Designing a nanobody against DNA-deoxyinosine glycosylase

A glutamate just past the end of a helix marks this site on a gammaproteobacterial DNA-deoxyinosine glycosylase, with charged residues on one side and a stretch rich in leucine and proline on the other. All structures here are computed, and each mutation's effect is inferred from a model's rating of the interface rather than measured.

Target: MAHVRGFPPISRPDARLLILGSMPSRESLARQQYYAHPRNGFWPILTALLEIDADSYAGRTAQVVRRGVAIWDVLQACYRSGSLDSAIDERSIVANDFPGFYRRHPRIRRVFFNGAKAESVYRRHVLPVLSGRAAGLPLQRLPSTSPAHAGMSLERKTAAWGDILPHLLVPGDDTR

Starting nanobody: EVQLVESGGGLVQAGGSLRLSCVASGISISGKFMAWYRQPPGNERDWVATIHGDLTYYADSVKGRFTVSRDNAKNTLYLQMNSLEPEDTATYYCWDLKGEIWGQGTLVTVSS

Modelled complex:
Amino acid sequence: MAHVRGFPPISRPDARLLILGSMPSRESLARQQYYAHPRNGFWPILTALLEIDADSYAGRTAQVVRRGVAIWDVLQACYRSGSLDSAIDERSIVANDFPGFYRRHPRIRRVFFNGAKAESVYRRHVLPVLSGRAAGLPLQRLPSTSPAHAGMSLERKTAAWGDILPHLLVPGDDTR
Amino acid sequence: EVQLVESGGGLVQAGGSLRLSCVASGISISGKFMAWYRQPPGNERDWVATIHGDLTYYADSVKGRFTVSRDNAKNTLYLQMNSLEPEDTATYYCWDLKGEIWGQGTLVTVSS
Repeated sequence: MAHVRGFPPISRPDARLLILGSMPSRESLARQQYYAHPRNGFWPILTALLEIDADSYAGRTAQVVRRGVAIWDVLQACYRSGSLDSAIDERSIVANDFPGFYRRHPRIRRVFFNGAKAESVYRRHVLPVLSGRAAGLPLQRLPSTSPAHAGMSLERKTAAWGDILPHLLVPGDDTR
Repeated sequence: EVQLVESGGGLVQAGGSLRLSCVASGISISGKFMAWYRQPPGNERDWVATIHGDLTYYADSVKGRFTVSRDNAKNTLYLQMNSLEPEDTATYYCWDLKGEIWGQGTLVTVSS
């Protein structure tokens, strides 16, 4: 059982949507990069949907935030006996400061969860401490990009993840 | 230089139909993320529809009435608008995600 801590969000203050995982995998923690496992579908899906043509992690994240996408995880800290969400010790959960985050990102219009665990811990540990506009944000679960979620093809996952497209930041879109 | 030119707007009675066209030059639209937006008089620009590859998405207010499509041979994006309502009155724009390019717009007026 290891104590794990997440890392900061990838975002700009003008973000229009938020994508949440539960907690970084071992590979992601080791590389200090979101979704770093070579077989994780997240980056193949996002680069195809957003037409991102950067080869580096820094280049990909720069283009993601330019499209109005924020990336974070629900959990700030927990104890976990492996890399999988199923190994998280529920009693050890500390959620990230979402009230502060939403205050710094007032333009977020929708929250997407990368998998079921992210949604469940958000509803259990985050929703109860939210108020106002943040408490009313539309929430939607997307199929997990984890290589452990092998029952759905990358093509079908990409189709489902296309639901983020209507919510992207468009230049000139925000005149007030 | 990349240009998008919308056409097909006009005056139509409620319940009518129009097909808008967006002709692209300087870029191929095949397979790309393309969208339709509209700006009602005195209001902000609203999303209408998106096409990306074979995937299509619609705003709730137009779902079932509007259809986005493209013709790769003509390098043209279409918006078929059926069962038009006065609330559909707006200037309609096509938009290219990768190039971050808007067209000039085409006005649609739906009378009651």

Numbering runs sequentially along each chain, not by an antibody scheme, so that glutamate is Glu51. Every mutant is built on and compared with the template, the best nanobody so far.

Binder His52, in CDR2, touches target Leu49 and Leu165 and hydrogen-bonds to the Leu49 backbone. Does p.His52Asn compromise predicted binding? Yes, severely, and the model finds no reliable pose. A small polar amide may be a poor partner for these leucines.

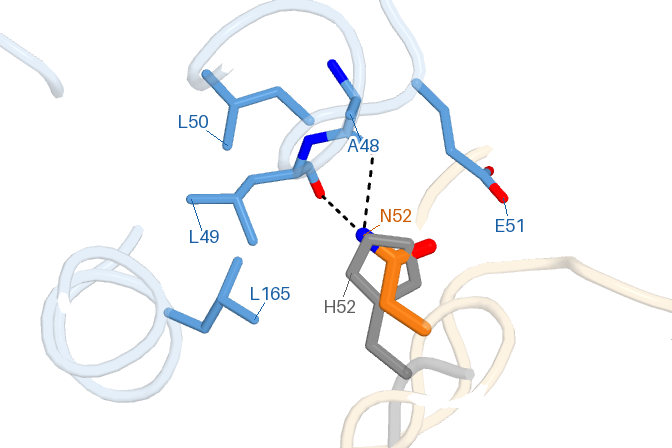
The p.His52Asn mutation near target Leu49 and Leu165, with the old side chain gray, the new one orange and target residues blue. These views use one predicted model apiece and draw its polar contacts as dashes; a bond that most other predictions lack is treated as absent in the text.

Binder Tyr57, also in CDR2, lies against target Gly162, Asp163 and Pro166 and hydrogen-bonds to the Ala159 backbone. Is p.Tyr57Phe predicted to strengthen or weaken binding? Neither, and the template stays. The ring rests on Gly162 and Leu165, while the His52 contact with Leu165 and binder Glu100's salt bridge to target Arg67 disappear. The hydroxyl seems dispensable.

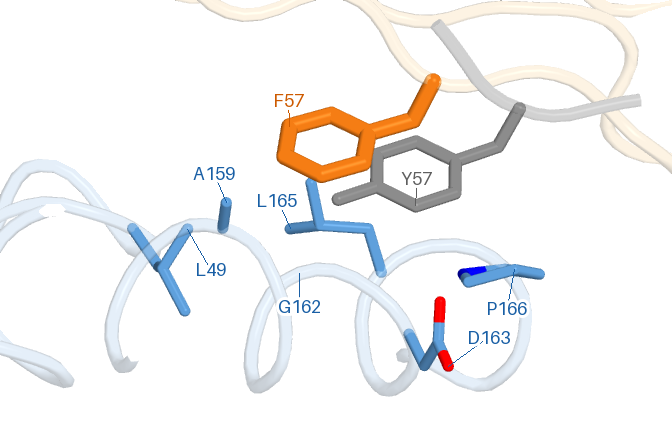
The p.Tyr57Phe mutation beside target Gly162 and Leu165.

Binder Leu97, in CDR3, nestles against target Leu50 and Arg67. Compared with the template, does p.Leu97Ile improve predicted binding? No, it declines sharply, with no dependable pose. Isoleucine is just as greasy but branches next to the backbone, which may crowd this spot.

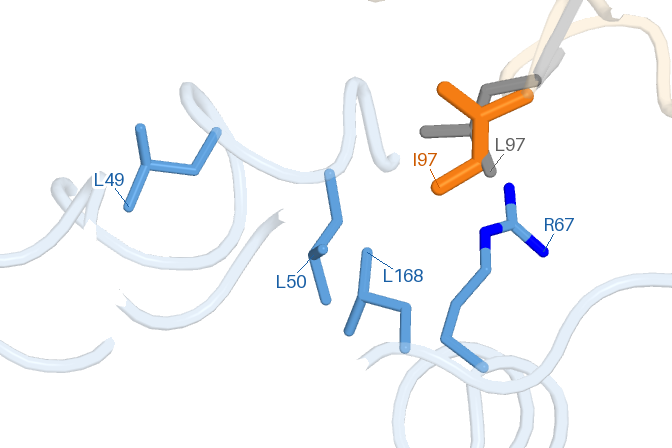
The p.Leu97Ile mutation near target Leu50 and Arg67.

Binder Gly31, in CDR1, grazes target Glu51, while Tyr57 covers the helix around target Gly162. Do p.Gly31Leu and p.Tyr57Asn together compromise predicted binding? Yes, badly, and placement becomes uncertain. Losing the ring is a plausible cause, though the added leucine could contribute.

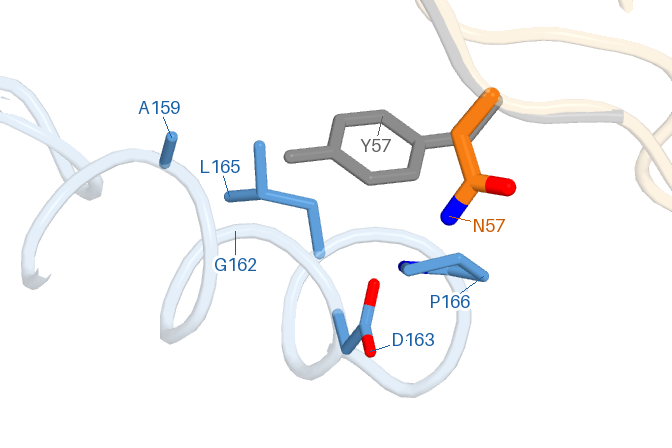
The p.Tyr57Asn mutation near target Gly162 and Pro166, laid onto the template's pose.

Binder Leu55, in CDR2, touches target Ala159, whose backbone bonds to Tyr57. Is p.Leu55Ser with p.Tyr57Asp predicted to strengthen or weaken binding? To weaken it greatly, leaving no convincing pose. Both mutations remove nonpolar surface, and the aspartate might repel target Asp163, but their effects cannot be separated.

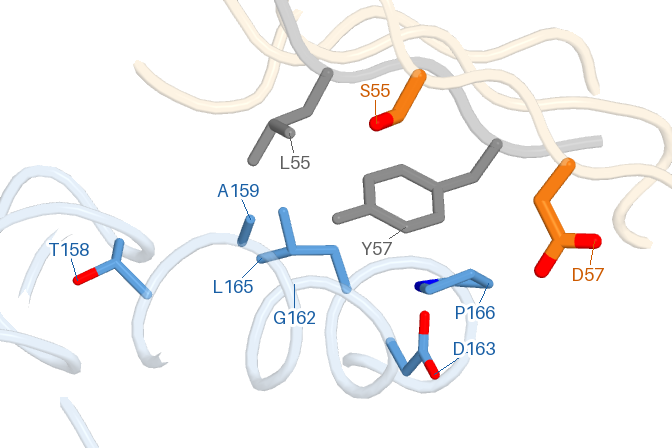
The p.Leu55Ser and p.Tyr57Asp mutations near target Ala159 and Asp163.

Binder Tyr57 fits against target Gly162 and Pro166. Does p.Tyr57Trp improve on the template's predicted binding? No, it falls, though less steeply, and the pose is uncertain. Tryptophan is aromatic too, but its double ring may be too broad.

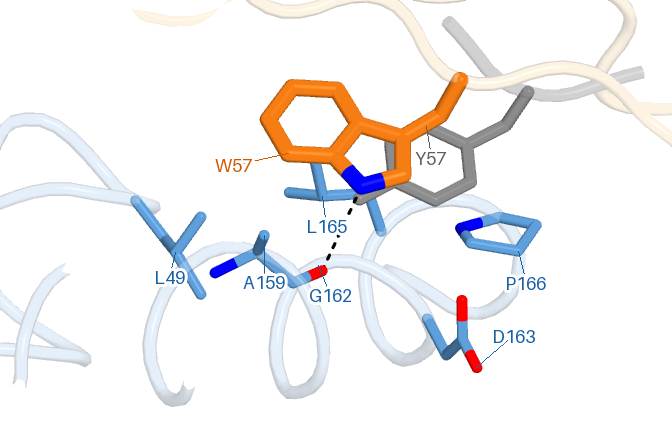
The p.Tyr57Trp mutation near target Gly162 and Pro166.

Binder Lys98, in CDR3, touches target Glu51 and forms a salt bridge with target Asp53, while Leu55 meets Ala159. Do p.Leu55Ser and p.Lys98Leu compromise predicted binding? Yes, heavily, and no trustworthy pose emerges. Leucine cannot pair with the acids, although the serine may share the blame.

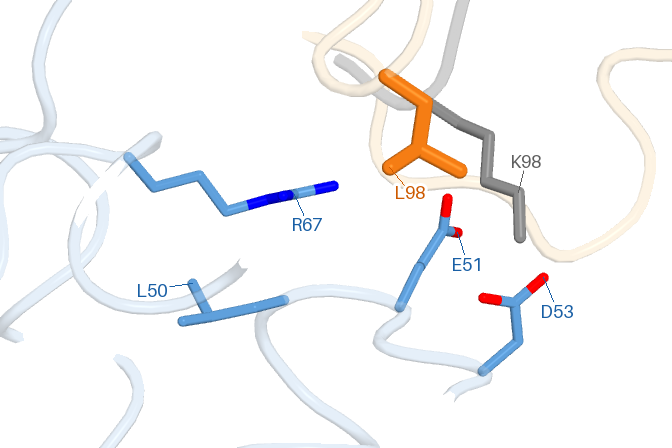
The p.Lys98Leu mutation near target Glu51 and Asp53.

Back at binder Leu97, which sits against target Leu50 and Arg67, is p.Leu97Met predicted to strengthen or weaken binding? Neither, so it is not kept. Methionine reaches the same partners. Like leucine, it is unbranched next to the backbone, which suggests that shape is what counts against isoleucine.

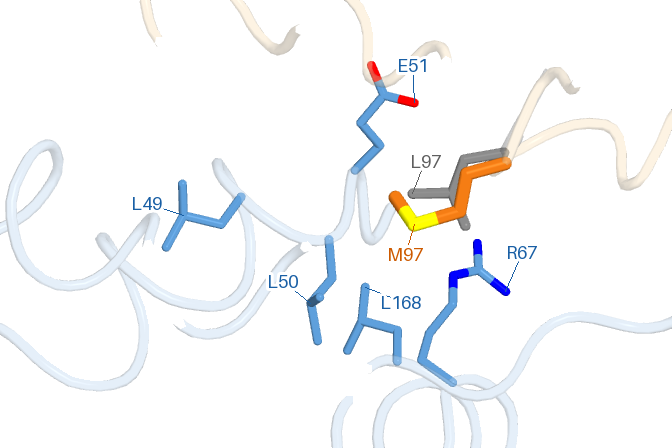
The p.Leu97Met mutation beside target Leu50 and Arg67.

Binder Leu55 contacts target Ala159, and Leu97 contacts Leu50 and Arg67. Does p.Leu55Gly with p.Leu97Ile improve on the template? No, predicted binding drops steeply and the model cannot settle on a pose. The isoleucine does this alone, so the mutant says little about the glycine.

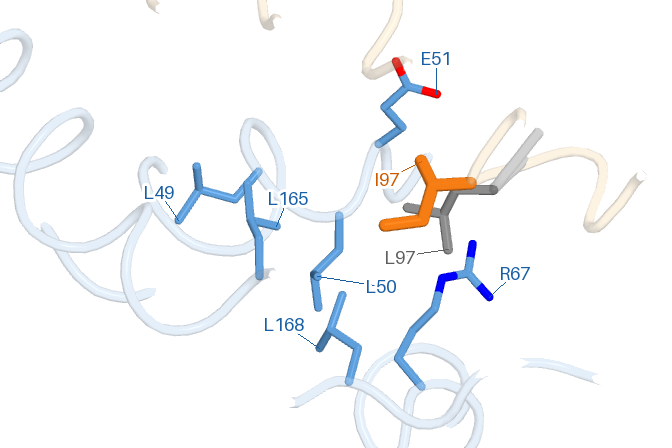
The p.Leu97Ile mutation near target Leu50 and Arg67, in the double mutant.

Binder Trp95, in CDR3, lies on target Val170 and Pro171, and Tyr57 on the Gly162 helix. Do p.Tyr57His and p.Trp95Val compromise predicted binding? Yes, greatly, with no secure placement. Histidine is more polar than tyrosine and valine covers far less than tryptophan, so either could be responsible.

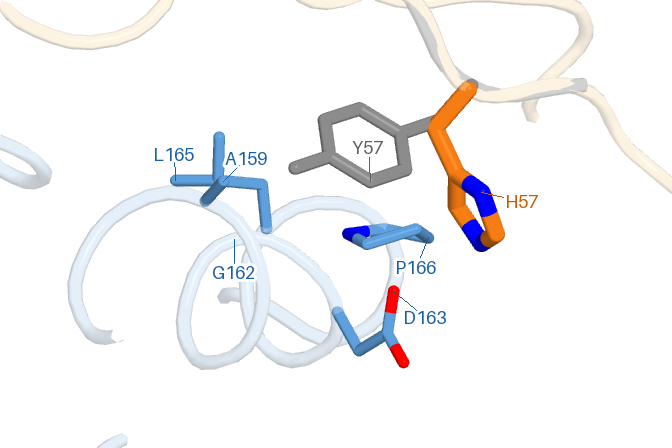
The p.Tyr57His mutation near target Gly162 and Pro166, laid onto the template's pose.

Binder Glu100, in CDR3, pairs with target Arg67 and touches Pro171, while Tyr57 borders target Asp163. Is p.Tyr57Glu with p.Glu100Asp predicted to strengthen or weaken binding? To weaken it drastically, leaving the pose in doubt. The new glutamate may repel Asp163, and the shorter aspartate may struggle to reach Arg67.

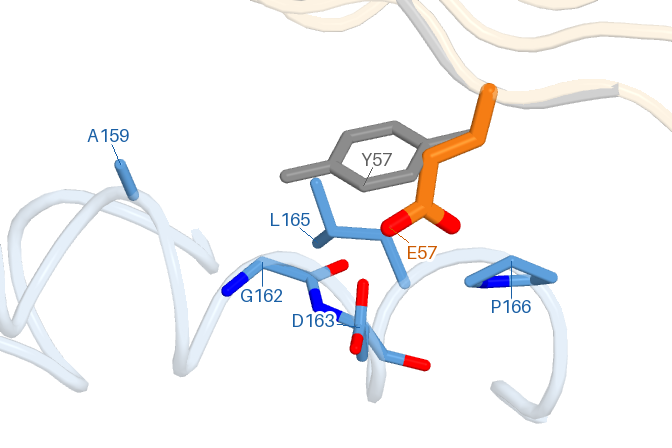
The p.Tyr57Glu mutation near target Asp163, laid onto the template's pose.

Binder Gly31 only brushes target Glu51, whereas Tyr57 spans Ala159 to Pro166. Compared with the template, do p.Gly31Lys and p.Tyr57Thr improve predicted binding? No, it is far poorer, without a credible pose. Threonine probably covers too little of the helix, though this pair does not isolate it.

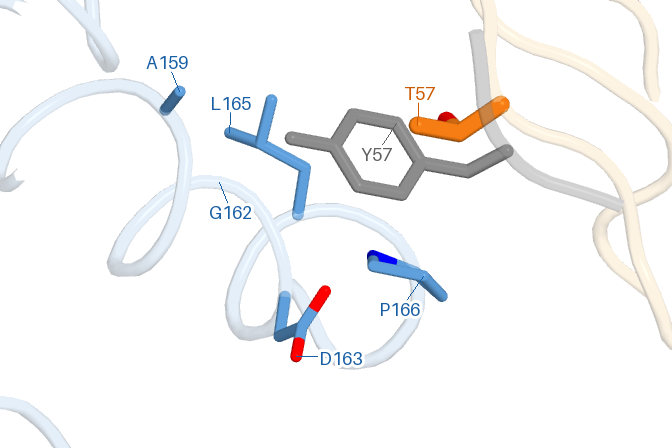
The p.Tyr57Thr mutation near target Ala159, Gly162 and Pro166.

Does p.Tyr57Gly, which removes the binder side chain lying on target Gly162, Asp163 and Pro166, compromise predicted binding? Yes, severely, and no firm pose remains. This single mutation points to the ring's importance. Gly162 has no side chain, so it likely offers a flat seat for one.

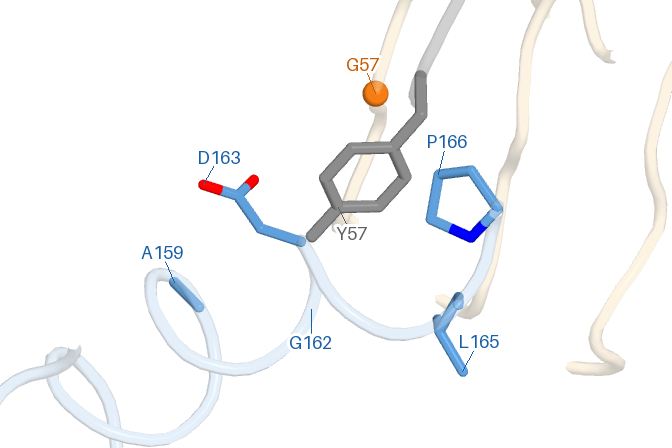
The p.Tyr57Gly mutation near target Gly162, Asp163 and Pro166.

Binder Gly31 skims target Glu51, and Gly99, in CDR3, makes no lasting contact. Is p.Gly31Lys with p.Gly99Ser predicted to strengthen or weaken binding? To strengthen it, and this mutant becomes the template. Lys31 still only skims Glu51 and Ser99 gains no steady partner, so contacts do not explain the gain. Extra positive charge or stiffer loops might, but neither mutation can be credited alone.

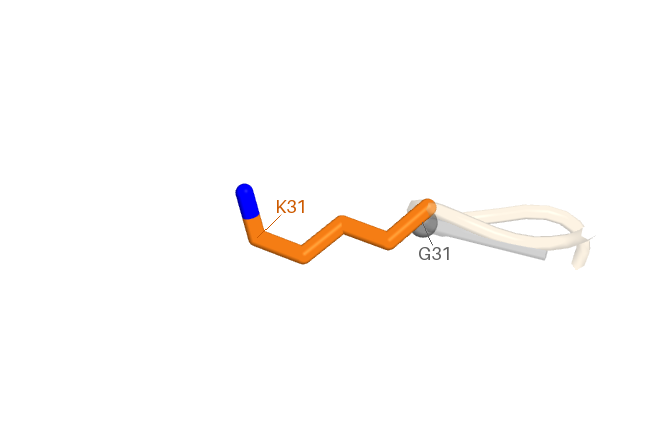
The p.Gly31Lys mutation, with no target residue close enough to draw.

Binder Lys98 faces target Glu51 and Asp53. Does p.Lys98Glu improve on the new template? No, predicted binding plunges and the pose is unreliable. Reversing the charge presumably turns attraction into repulsion, consistent with the poor showing of the mutant carrying leucine here.

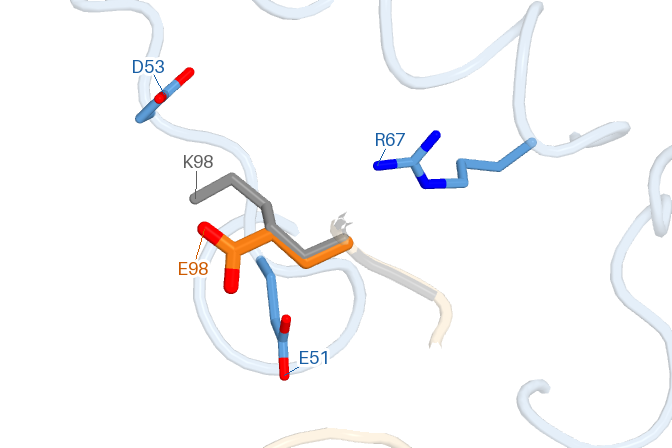
The p.Lys98Glu mutation near target Glu51 and Asp53, laid onto the template's pose.

In this template, binder Tyr57 hydrogen-bonds to the target's Gly162 backbone and touches Gly162, Asp163 and Pro166. Does p.Tyr57Phe compromise predicted binding now? No, it strengthens it and joins the template. The ring keeps those packing partners and adds Leu165, which may outweigh the lost bond. The same mutation is neutral in the starting design, so its value appears to depend on the background.

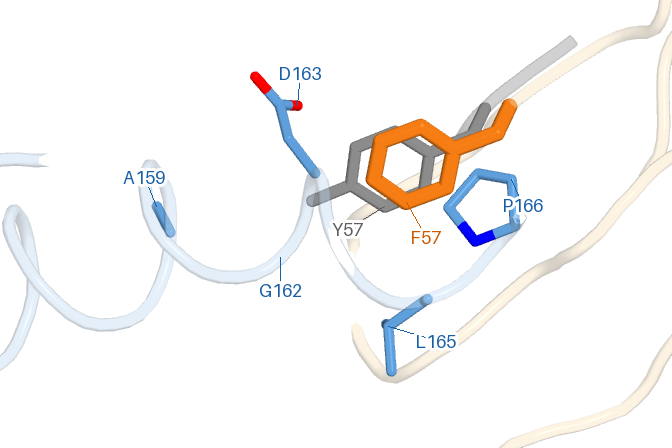
The p.Tyr57Phe mutation in the updated template, beside target Gly162, Leu165 and Pro166.

Binder His52 now hydrogen-bonds to the backbone of target Ala48 and Leu49 and touches Leu49 and Leu165, while Asp54, also in CDR2, has no steady partner. Is p.His52Val with p.Asp54Ser predicted to strengthen or weaken binding? To strengthen it, and both are kept. Val52 only grazes Ala48 and Leu49, but binder Phe33 gains contact with Leu49 and Glu51, and binder Trp47 with Leu165. Leu55 leaves Ala159, and Phe57 leaves Asp163 and Pro166. Nonpolar valine may permit repacking that asparagine does not, or shedding an acidic charge may help; the two are not tested apart.

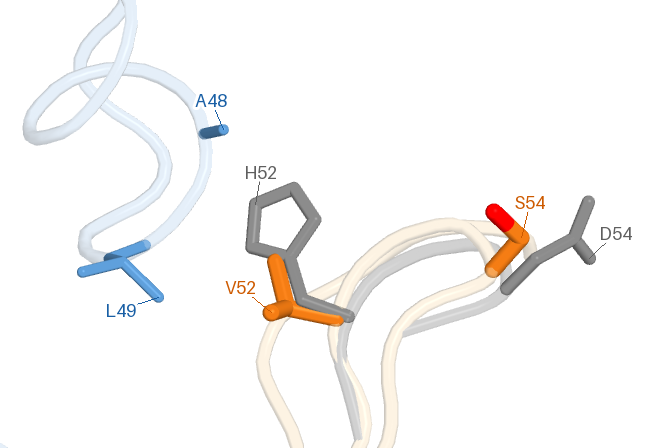
The p.His52Val and p.Asp54Ser mutations near target Ala48 and Leu49, with the previous binder laid onto the new pose.

This mutant is the best overall, carrying p.Gly31Lys, p.His52Val, p.Asp54Ser, p.Tyr57Phe and p.Gly99Ser. It is predicted to bind far better than the starting design, with a confidently modelled interface.

Final nanobody: EVQLVESGGGLVQAGGSLRLSCVASGISISKKFMAWYRQPPGNERDWVATIVGSLTFYADSVKGRFTVSRDNAKNTLYLQMNSLEPEDTATYYCWDLKSEIWGQGTLVTVSS

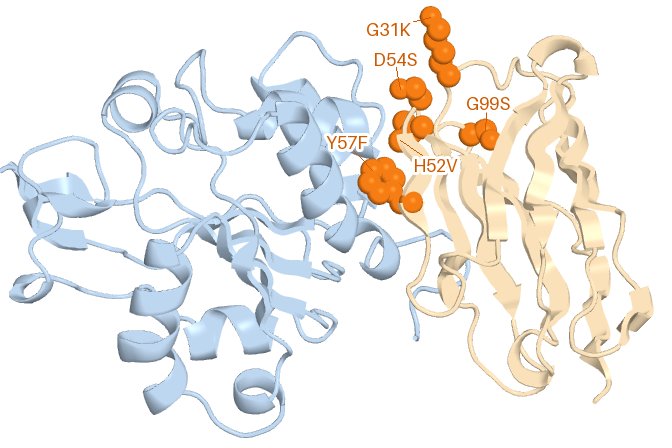
The final complex, with the target pale blue, the binder pale orange and mutated side chains as orange spheres.

What does this target want from a binder? The predictions favor nonpolar cover for its Leu49, Gly162 and Leu165, with a single aromatic ring at binder position 57, preferably phenylalanine, supported by Phe33, Trp47 and Thr50. Binder Tyr37, Trp95 and Trp102 cover the target's Val170 and Pro171 stretch, though none is tested alone. Position 97 suits leucine or methionine beside target Arg67.

Around that packing, the predictions favor complementary charges: binder Lys32 against target Glu51, Lys98 against Asp53, and Glu100 against Arg66 and Arg67. They disfavor glycine or tryptophan at 57, and probably small polar or acidic residues there too, along with asparagine at 52, isoleucine at 97 and glutamate at 98.